The target is the sulfurtransferase-like selenium metabolism protein YedF, from Clostridia: MNKDYVLLITSPGIGKGEEKLGKKLMTSYLHCLNEGEDLPSHILFLHEGVKLVVEETPVLTLLQSLAAKGVKILACGTCLDYFQIKDQVKVGEIGNMYGTRDILAWAGKVITIG

The starting binder is an antibody Fv, made of a VH and a VL chain: VH: QVQLQESGPGLVKPSETLSLTCTVSGFIDRFHTYHWVRQAPGKGLEWLGVISFNGGTEYNTPFTSRLTISVDTSKNQFSLKLSSVTAADTAVYYCARVDHGDNYHWGQGTLVTVSS VL: EIVLTQSPDFQSVTPKEKVTITCRASQSVDGNLHWYQQKPDQSPKLLIKHEDRLVSGIPSRFSGSGSGTDFTLTINSLEAEDAATYYCQQYNRRPFTFGQGTKLEIK

Predicted structure:
Amino acid sequence: MNKDYVLLITSPGIGKGEEKLGKKLMTSYLHCLNEGEDLPSHILFLHEGVKLVVEETPVLTLLQSLAAKGVKILACGTCLDYFQIKDQVKVGEIGNMYGTRDILAWAGKVITIG
Amino acid sequence: QVQLQESGPGLVKPSETLSLTCTVSGFIDRFHTYHWVRQAPGKGLEWLGVISFNGGTEYNTPFTSRLTISVDTSKNQFSLKLSSVTAADTAVYYCARVDHGDNYHWGQGTLVTVSS
Amino acid sequence: EIVLTQSPDFQSVTPKEKVTITCRASQSVDGNLHWYQQKPDQSPKLLIKHEDRLVSGIPSRFSGSGSGTDFTLTINSLEAEDAATYYCQQYNRRPFTFGQGTKLEIK
Repeated sequence: MNKDYVLLITSPGIGKGEEKLGKKLMTSYLHCLNEGEDLPSHILFLHEGVKLVVEETPVLTLLQSLAAKGVKILACGTCLDYFQIKDQVKVGEIGNMYGTRDILAWAGKVITIG
Repeated sequence: QVQLQESGPGLVKPSETLSLTCTVSGFIDRFHTYHWVRQAPGKGLEWLGVISFNGGTEYNTPFTSRLTISVDTSKNQFSLKLSSVTAADTAVYYCARVDHGDNYHWGQGTLVTVSS
Repeated sequence: EIVLTQSPDFQSVTPKEKVTITCRASQSVDGNLHWYQQKPDQSPKLLIKHEDRLVSGIPSRFSGSGSGTDFTLTINSLEAEDAATYYCQQYNRRPFTFGQGTKLEIK
């Protein structure tokens, strides 16, 4: 298990333009991630990406499965407040910017999706 | 389950340096930050500062000229030195480890008395 | 630095009553506020994270609420074991700061 990388997810879907395609790709990616052993230590959600920890989609179930495997899931508190969805969070914890700064600065690798 | 234990002299003379060490039963790593907090007898909690595994520090403003926090990752220890102490520095000193979800693991605290 | 002012400093309370403790920040802390309970000779114990999120294992009679500068800890039906000192702490901006504390005693 490679704990030396972090996923930074800034959008509910992969790629721009076609929203439905982007969301389908995100679901597929997280499904494949769940099947593998090369898991990130953290998944950080910023901006519109925070919607993924609240919306009732297959992505939510996949994130809950990753959390059960020890992946630390953190959603930006400021972003959740902006969208007025903080009370709807269903997976992970609310992160703060000092923690985000530290994680992004000291991760061995940061992969940004969105 | 991580445990933190403060150690050091319980009595320090005025004008001398208070020196404490916190030993972490696990590893000091990049996924946590390491804090010192104190509490004068009968008083509230006062945050002193924080250190990361790589030695980066941030201190509470009144302490910037007197306080040094250091880390020794090979010994799984982080330390506090507070110079030029007075009776006002008498307190229980706590070390704490904090993860990025803001979950705190506190040590038991150690009383340091500043007295002649 | 951000000053946190708690109210009241002290309250003598009867079991089963609702207790409200307030914390006022000198500037917005964006919900980056914790509530702690501290019993005599013990380390602080985290009750509420991020203004209103109950920590696992903490009884549901505890709740938090608030906005930016004004925060409330509520104990909905006080139990004898809730006699303690309660602190708010902000972690929005360093240096992190605590309120002065609110001591609850049982009548």

The site on YedF combines helices, strands and loops. It offers the aromatic rings of Tyr98 and Trp106, a stretch running from Glu93 through Ile94 to Asn96, and scattered charges, including Asp4, Lys72, Asp81, Lys86, Asp87 and Arg101. Every structure and binding effect described here is computed, and none is measured.

Binder residues carry a VH or VL label, and unlabelled residues belong to YedF. Numbering is sequential along each chain. Each design makes one substitution in the current lead, which at first is the starting Fv.

Problem: What happens with isoleucine in place of VH Arg30, in CDR-H1?

Solution: Computed binding holds about level, and the starting Fv remains the current lead. The arginine forms a salt bridge with YedF's Asp4, rests against Trp106 and hydrogen-bonds to its backbone. Isoleucine gives up the polar links and packs against Trp106 and Ala107, while several contacts shift elsewhere. The nonpolar packing may roughly repay what is lost.

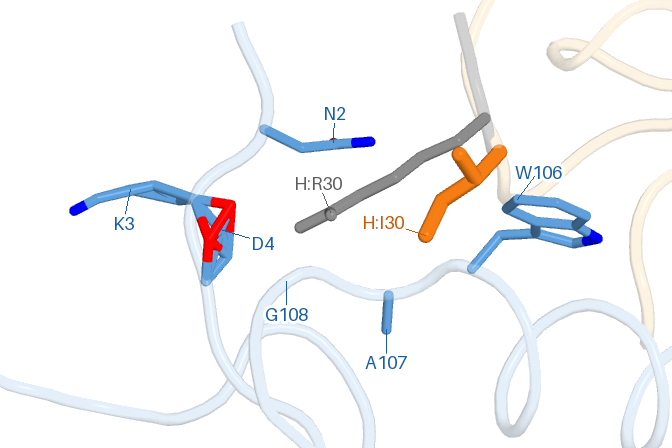
Isoleucine (orange) in place of VH Arg30 (gray), with YedF residues in blue, including Asp4, Trp106 and Ala107. Throughout, dashed lines are the polar contacts of just the one model drawn; the text goes by what most predictions agree on, which may be fewer bonds.

Problem: How does the Fv fare with leucine in place of VH Asn54, in CDR-H2?

Solution: It scores below the current lead, so asparagine stays. The asparagine lies against YedF's Trp106, a plausible partner for leucine too, yet the leucine design yields no reliable model of the complex. The loop may need a small polar residue here, though there are no new contacts to check that against.

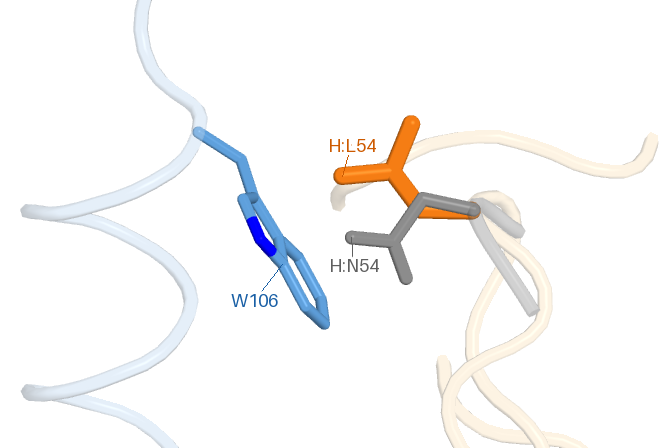
Leucine in place of VH Asn54, shown with YedF's Trp106.

Problem: What does isoleucine do in place of VL Arg93, in CDR-L3?

Solution: Computed binding is essentially unchanged, and the substitution is not kept. Both side chains only graze YedF's Tyr98. With so little contact, trading a positive charge for a branched hydrocarbon seems to matter little.

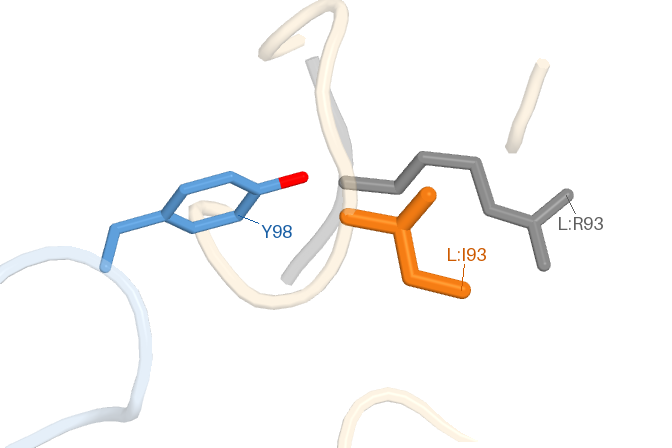
Isoleucine in place of VL Arg93, near YedF's Tyr98.

Problem: What about tryptophan in place of VL His50, in CDR-L2?

Solution: Computed binding goes up, and this design becomes the current lead. Histidine sits against YedF's Lys86 and Ile94. Tryptophan keeps Ile94, reaches Gly77 and Asn96, and makes a backbone hydrogen bond to Lys86. Its broad double ring covers more of the surface, which probably outweighs the loss of a hydrogen bond between VH Asn103 and Glu93.

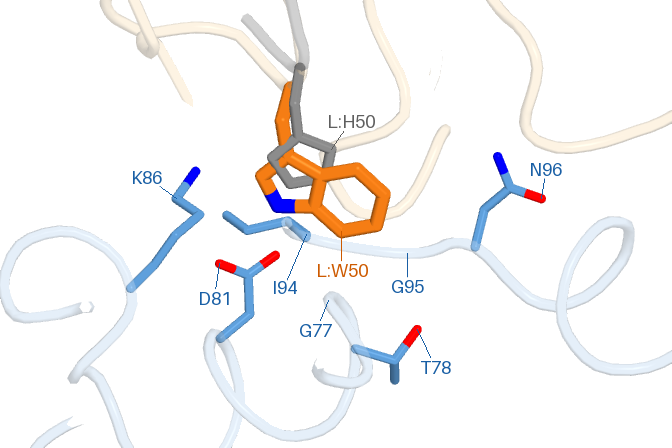
Tryptophan in place of VL His50, with YedF's Gly77, Lys86, Ile94 and Asn96.

Problem: Next door in CDR-L2, what is the effect of threonine in place of VL Glu51?

Solution: The design scores about the same as the current lead, which keeps its glutamate. That glutamate forms a salt bridge with YedF's Lys86 but also sits near the negative Asp81. Threonine hardly reaches Lys86, so an attraction and a repulsion disappear together and may cancel. Two other contacts drop out at no evident net cost: VL Trp50 against Asn96, and the hydrogen bond from VH Arg30 to Trp106.

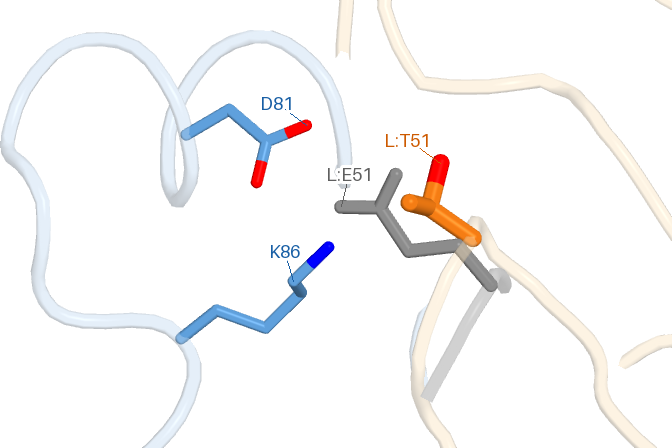
Threonine in place of VL Glu51, with YedF's Asp81 and Lys86.

Problem: Back in CDR-H1, how does asparagine perform in place of VH Arg30?

Solution: Computed binding goes down sharply, and arginine stays. The arginine ties into YedF's Asp4 and the backbone of Trp106, whereas the asparagine design cannot be placed on the target with confidence. Losing those polar links is unlikely to be the whole story, since isoleucine loses them too. Perhaps a short polar side chain offers neither arginine's reach nor isoleucine's nonpolar surface.

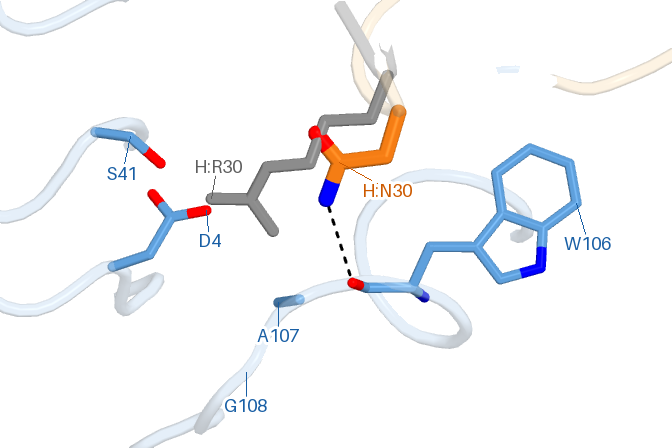
Asparagine in place of VH Arg30, shown with YedF's Asp4, Ser41 and Trp106.

Problem: What follows from methionine in place of VL Arg94, in CDR-L3?

Solution: This design scores far below the current lead and is set aside. The arginine lies against YedF's Tyr98 and makes a backbone hydrogen bond to it, although it is also near the positive Arg101. Methionine would remove that repulsion, but no dependable bound arrangement emerges. Arginine's flat, charged tip often pairs well with aromatic rings, which may be what methionine cannot supply.

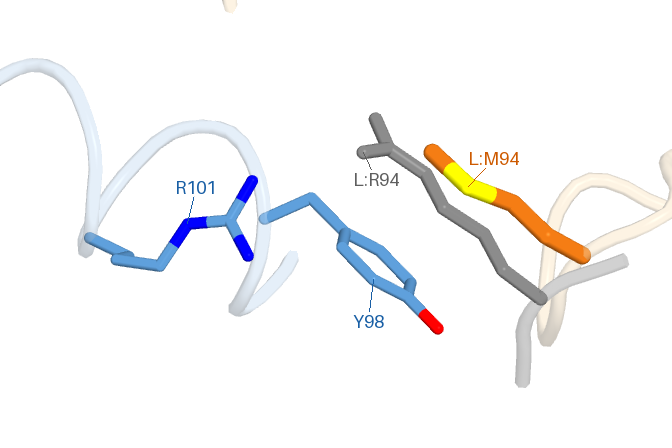
Methionine in place of VL Arg94, shown with YedF's Tyr98 and Arg101.

Problem: How does tyrosine do in place of VL Lys49, a framework residue just before CDR-L2?

Solution: Computed binding goes down a long way, so lysine is retained. It forms a salt bridge with YedF's Glu93, which a neutral tyrosine cannot reproduce. The new complex is too uncertain to read, leaving the lost charge pair and the ring's bulk as possible causes.

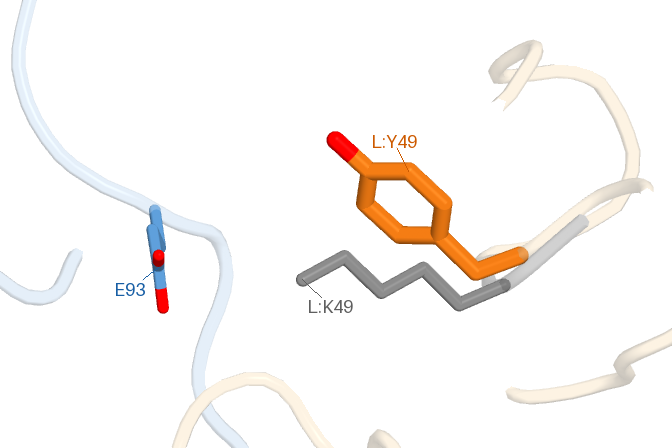
Tyrosine in place of VL Lys49, shown with YedF's Glu93.

Problem: What happens with aspartate in place of VH Phe31, in CDR-H1?

Solution: The design scores above the current lead and takes over, carrying VL Trp50 with it. Phenylalanine leans on YedF's Ser41 and His42, both polar. Aspartate hydrogen-bonds to His42 and adds a salt bridge with Lys72, so a carboxylate appears to suit this patch better than a hydrophobic ring. The gain comes even though VL Trp50 loses its backbone hydrogen bond to Lys86.

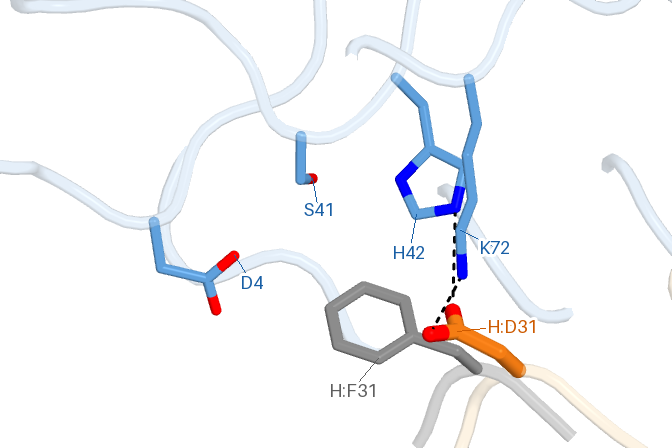
Aspartate in place of VH Phe31, with YedF's Ser41, His42 and Lys72.

Problem: Returning to CDR-L3, what does serine do in place of VL Arg94?

Solution: Computed binding goes down steeply, and arginine stays. Serine preserves the backbone hydrogen bond to YedF's Tyr98 and removes the like charge near Arg101, but it no longer packs against the tyrosine. VH His100 also loses contact with Gly99, and VL Trp50 with Asn96. Together with the methionine result, this suggests that the arginine side chain is worth more than any repulsion it brings.

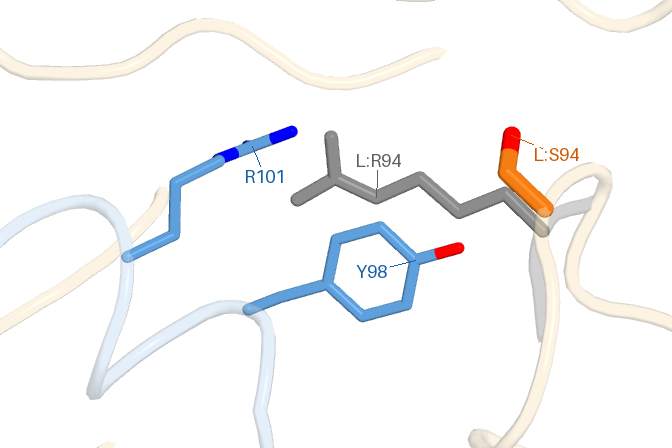
Serine in place of VL Arg94, with YedF's Tyr98 and Arg101.

Problem: In the same loop, what is the effect of glycine in place of VL Tyr91?

Solution: Computed binding goes up, and VL Gly91 joins the current lead. Tyrosine packs against YedF's Asn96, while glycine merely brushes Tyr98, so the contacts do not explain the gain. Removing the ring might relieve crowding or let the loop settle differently, but that is conjecture.

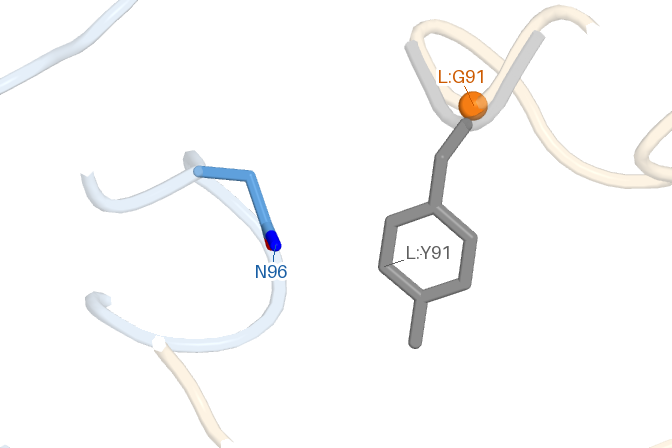
Glycine in place of VL Tyr91, with YedF's Asn96.

Problem: How does tyrosine compare in place of VL Trp50, in CDR-L2?

Solution: It scores below the current lead, so tryptophan remains. In the current lead, tryptophan spans YedF's Gly77, Lys86, Ile94 and Asn96. Tyrosine holds only Lys86 and Ile94, just as the original histidine does. A single ring seems too small to cover the whole patch.

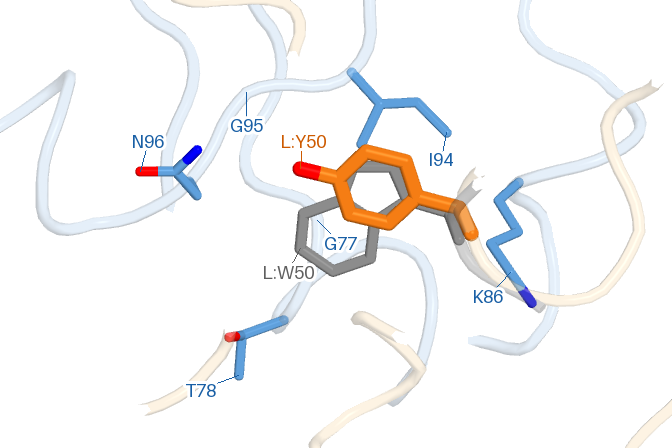
Tyrosine in place of VL Trp50, with YedF's Gly77, Lys86, Ile94 and Asn96.

Problem: What about serine in place of VL Asn92, in CDR-L3?

Solution: Computed binding stays about where it is, as does the current lead. Asparagine and serine are both small and polar, and each makes only glancing contact with YedF's Tyr98. Like its neighbour VL Arg93, this residue appears to be peripheral to the interface.

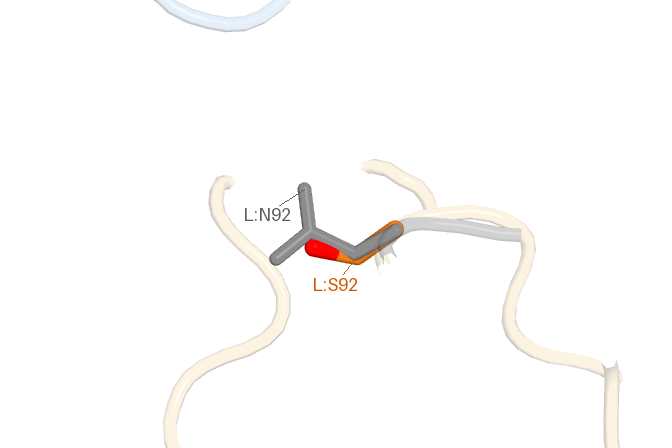
Serine in place of VL Asn92, with no YedF residue close enough to be drawn.

Problem: What follows from tyrosine in place of VH Asn103, in CDR-H3?

Solution: The design scores below the current lead and is dropped. Asparagine's hydrogen bond to YedF's Glu93 is present again in the current lead, whereas tyrosine finds no consistent partner. VH Arg30 also loses its bond to the Trp106 backbone. Both bonds lapse in other designs without a net penalty, so difficulty fitting the larger ring may contribute.

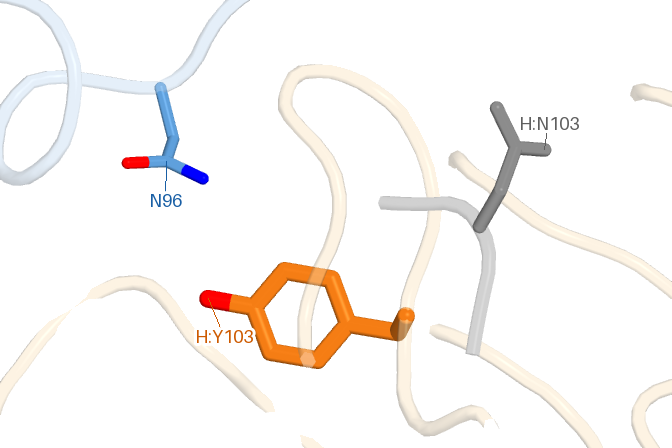
Tyrosine in place of VH Asn103, with YedF's Asn96 and the old binder laid onto the new pose.

Problem: Also in CDR-H3, how does asparagine fare in place of VH Gly101?

Solution: Computed binding goes down, and glycine is kept. It sits just within reach of YedF's Leu74, Glu93 and Ile94. Asparagine presses against Glu93, and the salt bridge between that glutamate and VL Lys49 disappears. The added side chain seems to displace a more useful interaction, in keeping with the poor result for replacing VL Lys49 itself.

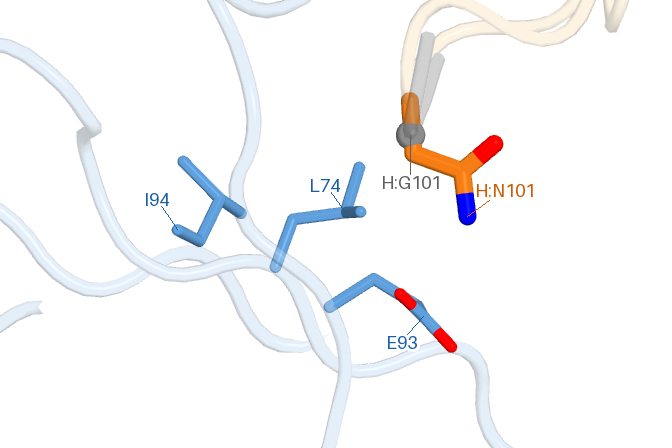
Asparagine in place of VH Gly101, with YedF's Leu74, Glu93 and Ile94.

Problem: What does serine do in place of VL Asp52, in CDR-L2?

Solution: This design scores above the current lead and replaces it. Aspartate only skims YedF's Lys86, serine only skims Asp87, and VH Asn54 loses its packing against Trp106, so direct contacts offer little explanation. In the starting complex, however, VL Asp52 lies near the like-charged Asp87. Removing a negative charge there may ease repulsion.

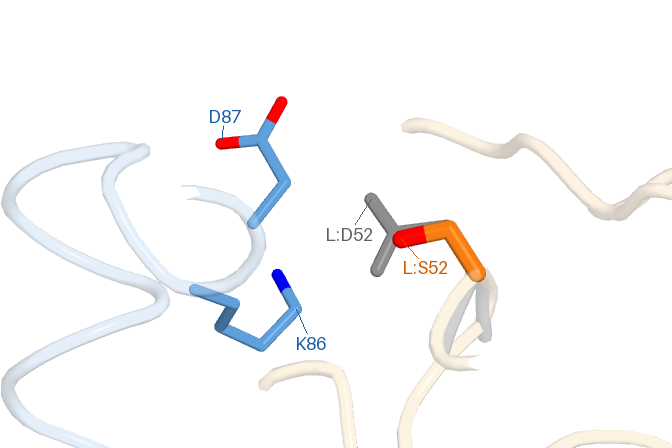
Serine in place of VL Asp52, with YedF's Lys86 and Asp87.

Problem: In the same loop, what happens with methionine in place of VL Trp50?

Solution: Computed binding goes down by a wide margin, and tryptophan stays. Of the YedF patch that tryptophan covers, methionine retains only Ile94. Lys86 also loses its salt bridge with VL Glu51 and the hydrogen bond from VL Arg53 to its backbone. New hydrogen bonds, from VH Asp31 to His42 and from the VL Gly31 backbone to Lys86, do not make up the difference. A flexible hydrophobic chain is apparently a poor stand-in for a broad, rigid ring.

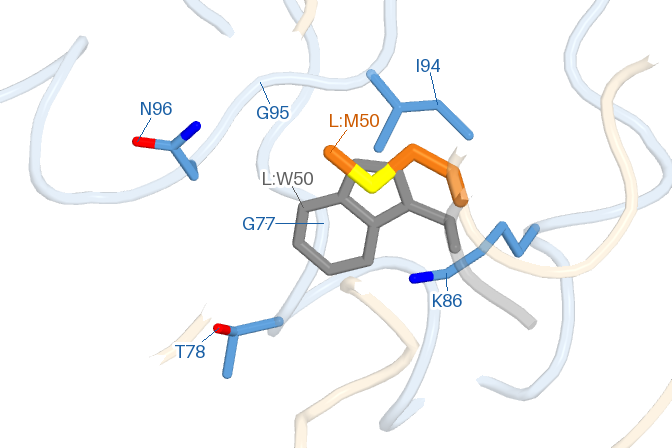
Methionine in place of VL Trp50, with YedF's Gly77, Lys86, Ile94 and Asn96.

Problem: How does asparagine perform in place of VL Trp50?

Solution: It scores far below the current lead and is not adopted. Asparagine touches YedF's Ile94 and makes a backbone hydrogen bond to Lys86, but the packing against Gly77, Lys86 and Asn96 is gone. So is the bond from VL Arg53 to the Lys86 backbone. Lost surface coverage is again the likely cause.

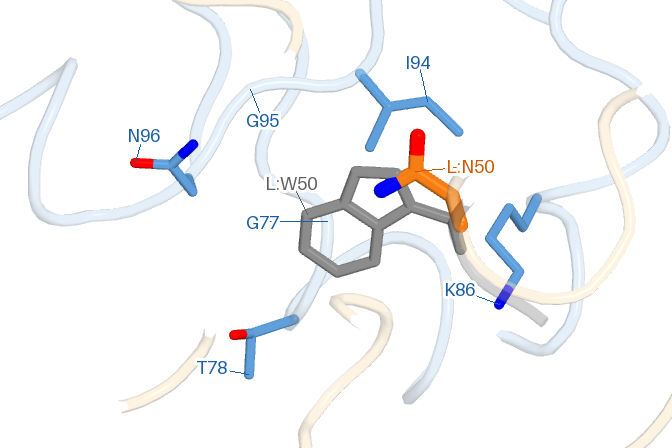
Asparagine in place of VL Trp50, with YedF's Gly77, Lys86, Ile94 and Asn96.

The best design overall has aspartate in place of VH Phe31, tryptophan in place of VL His50, serine in place of VL Asp52 and glycine in place of VL Tyr91. Its computed binding is far above that of the starting Fv, and its interface is predicted with confidence.

Its sequence is: VH: QVQLQESGPGLVKPSETLSLTCTVSGFIDRDHTYHWVRQAPGKGLEWLGVISFNGGTEYNTPFTSRLTISVDTSKNQFSLKLSSVTAADTAVYYCARVDHGDNYHWGQGTLVTVSS VL: EIVLTQSPDFQSVTPKEKVTITCRASQSVDGNLHWYQQKPDQSPKLLIKWESRLVSGIPSRFSGSGSGTDFTLTINSLEAEDAATYYCQQGNRRPFTFGQGTKLEIK

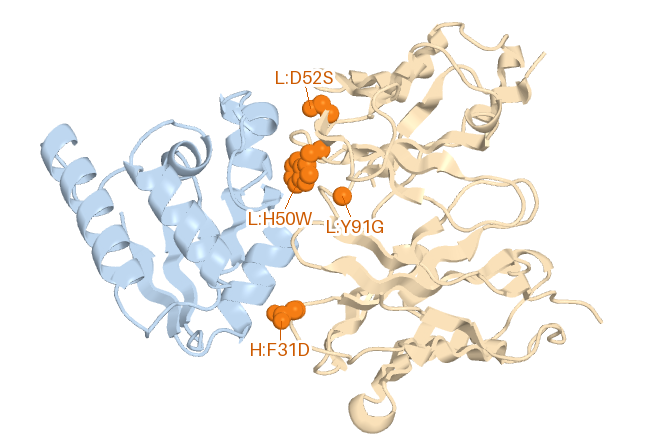
The whole final complex, with YedF in pale blue, the Fv in pale orange and the side chains that differ from the start as orange spheres.

So what does YedF want from a binder? The predictions favor a broad aromatic side chain at VL position 50, covering Gly77, Lys86, Ile94 and Asn96. Tryptophan scores above histidine and tyrosine there, and far above methionine and asparagine. They also favor arginine at VL position 94, packed against Tyr98 along with VL Phe96, despite the nearby Arg101.

Around these contacts, the models favor matched charges: aspartate at VH position 31 for Lys72, and lysine at VL position 49 for Glu93. Beside Trp106, VH position 30 accepts arginine or isoleucine. The final model also pairs VH Glu58 with Arg101, VH Asp102 with Asn96, VH Phe53 with Trp106, and VH His100 with Gly99 and Ile103, though no substitution tests those positions.

Small residues are favored elsewhere: glycine at VL position 91 and VH position 101, and a neutral serine at VL position 52, near Asp87. VL positions 51, 92 and 93 tolerate the substitutions tried. The predictions argue against asparagine at VH position 30, leucine at VH position 54, added bulk in CDR-H3 near Glu93, and giving up VL Lys49, VL Trp50 or VL Arg94.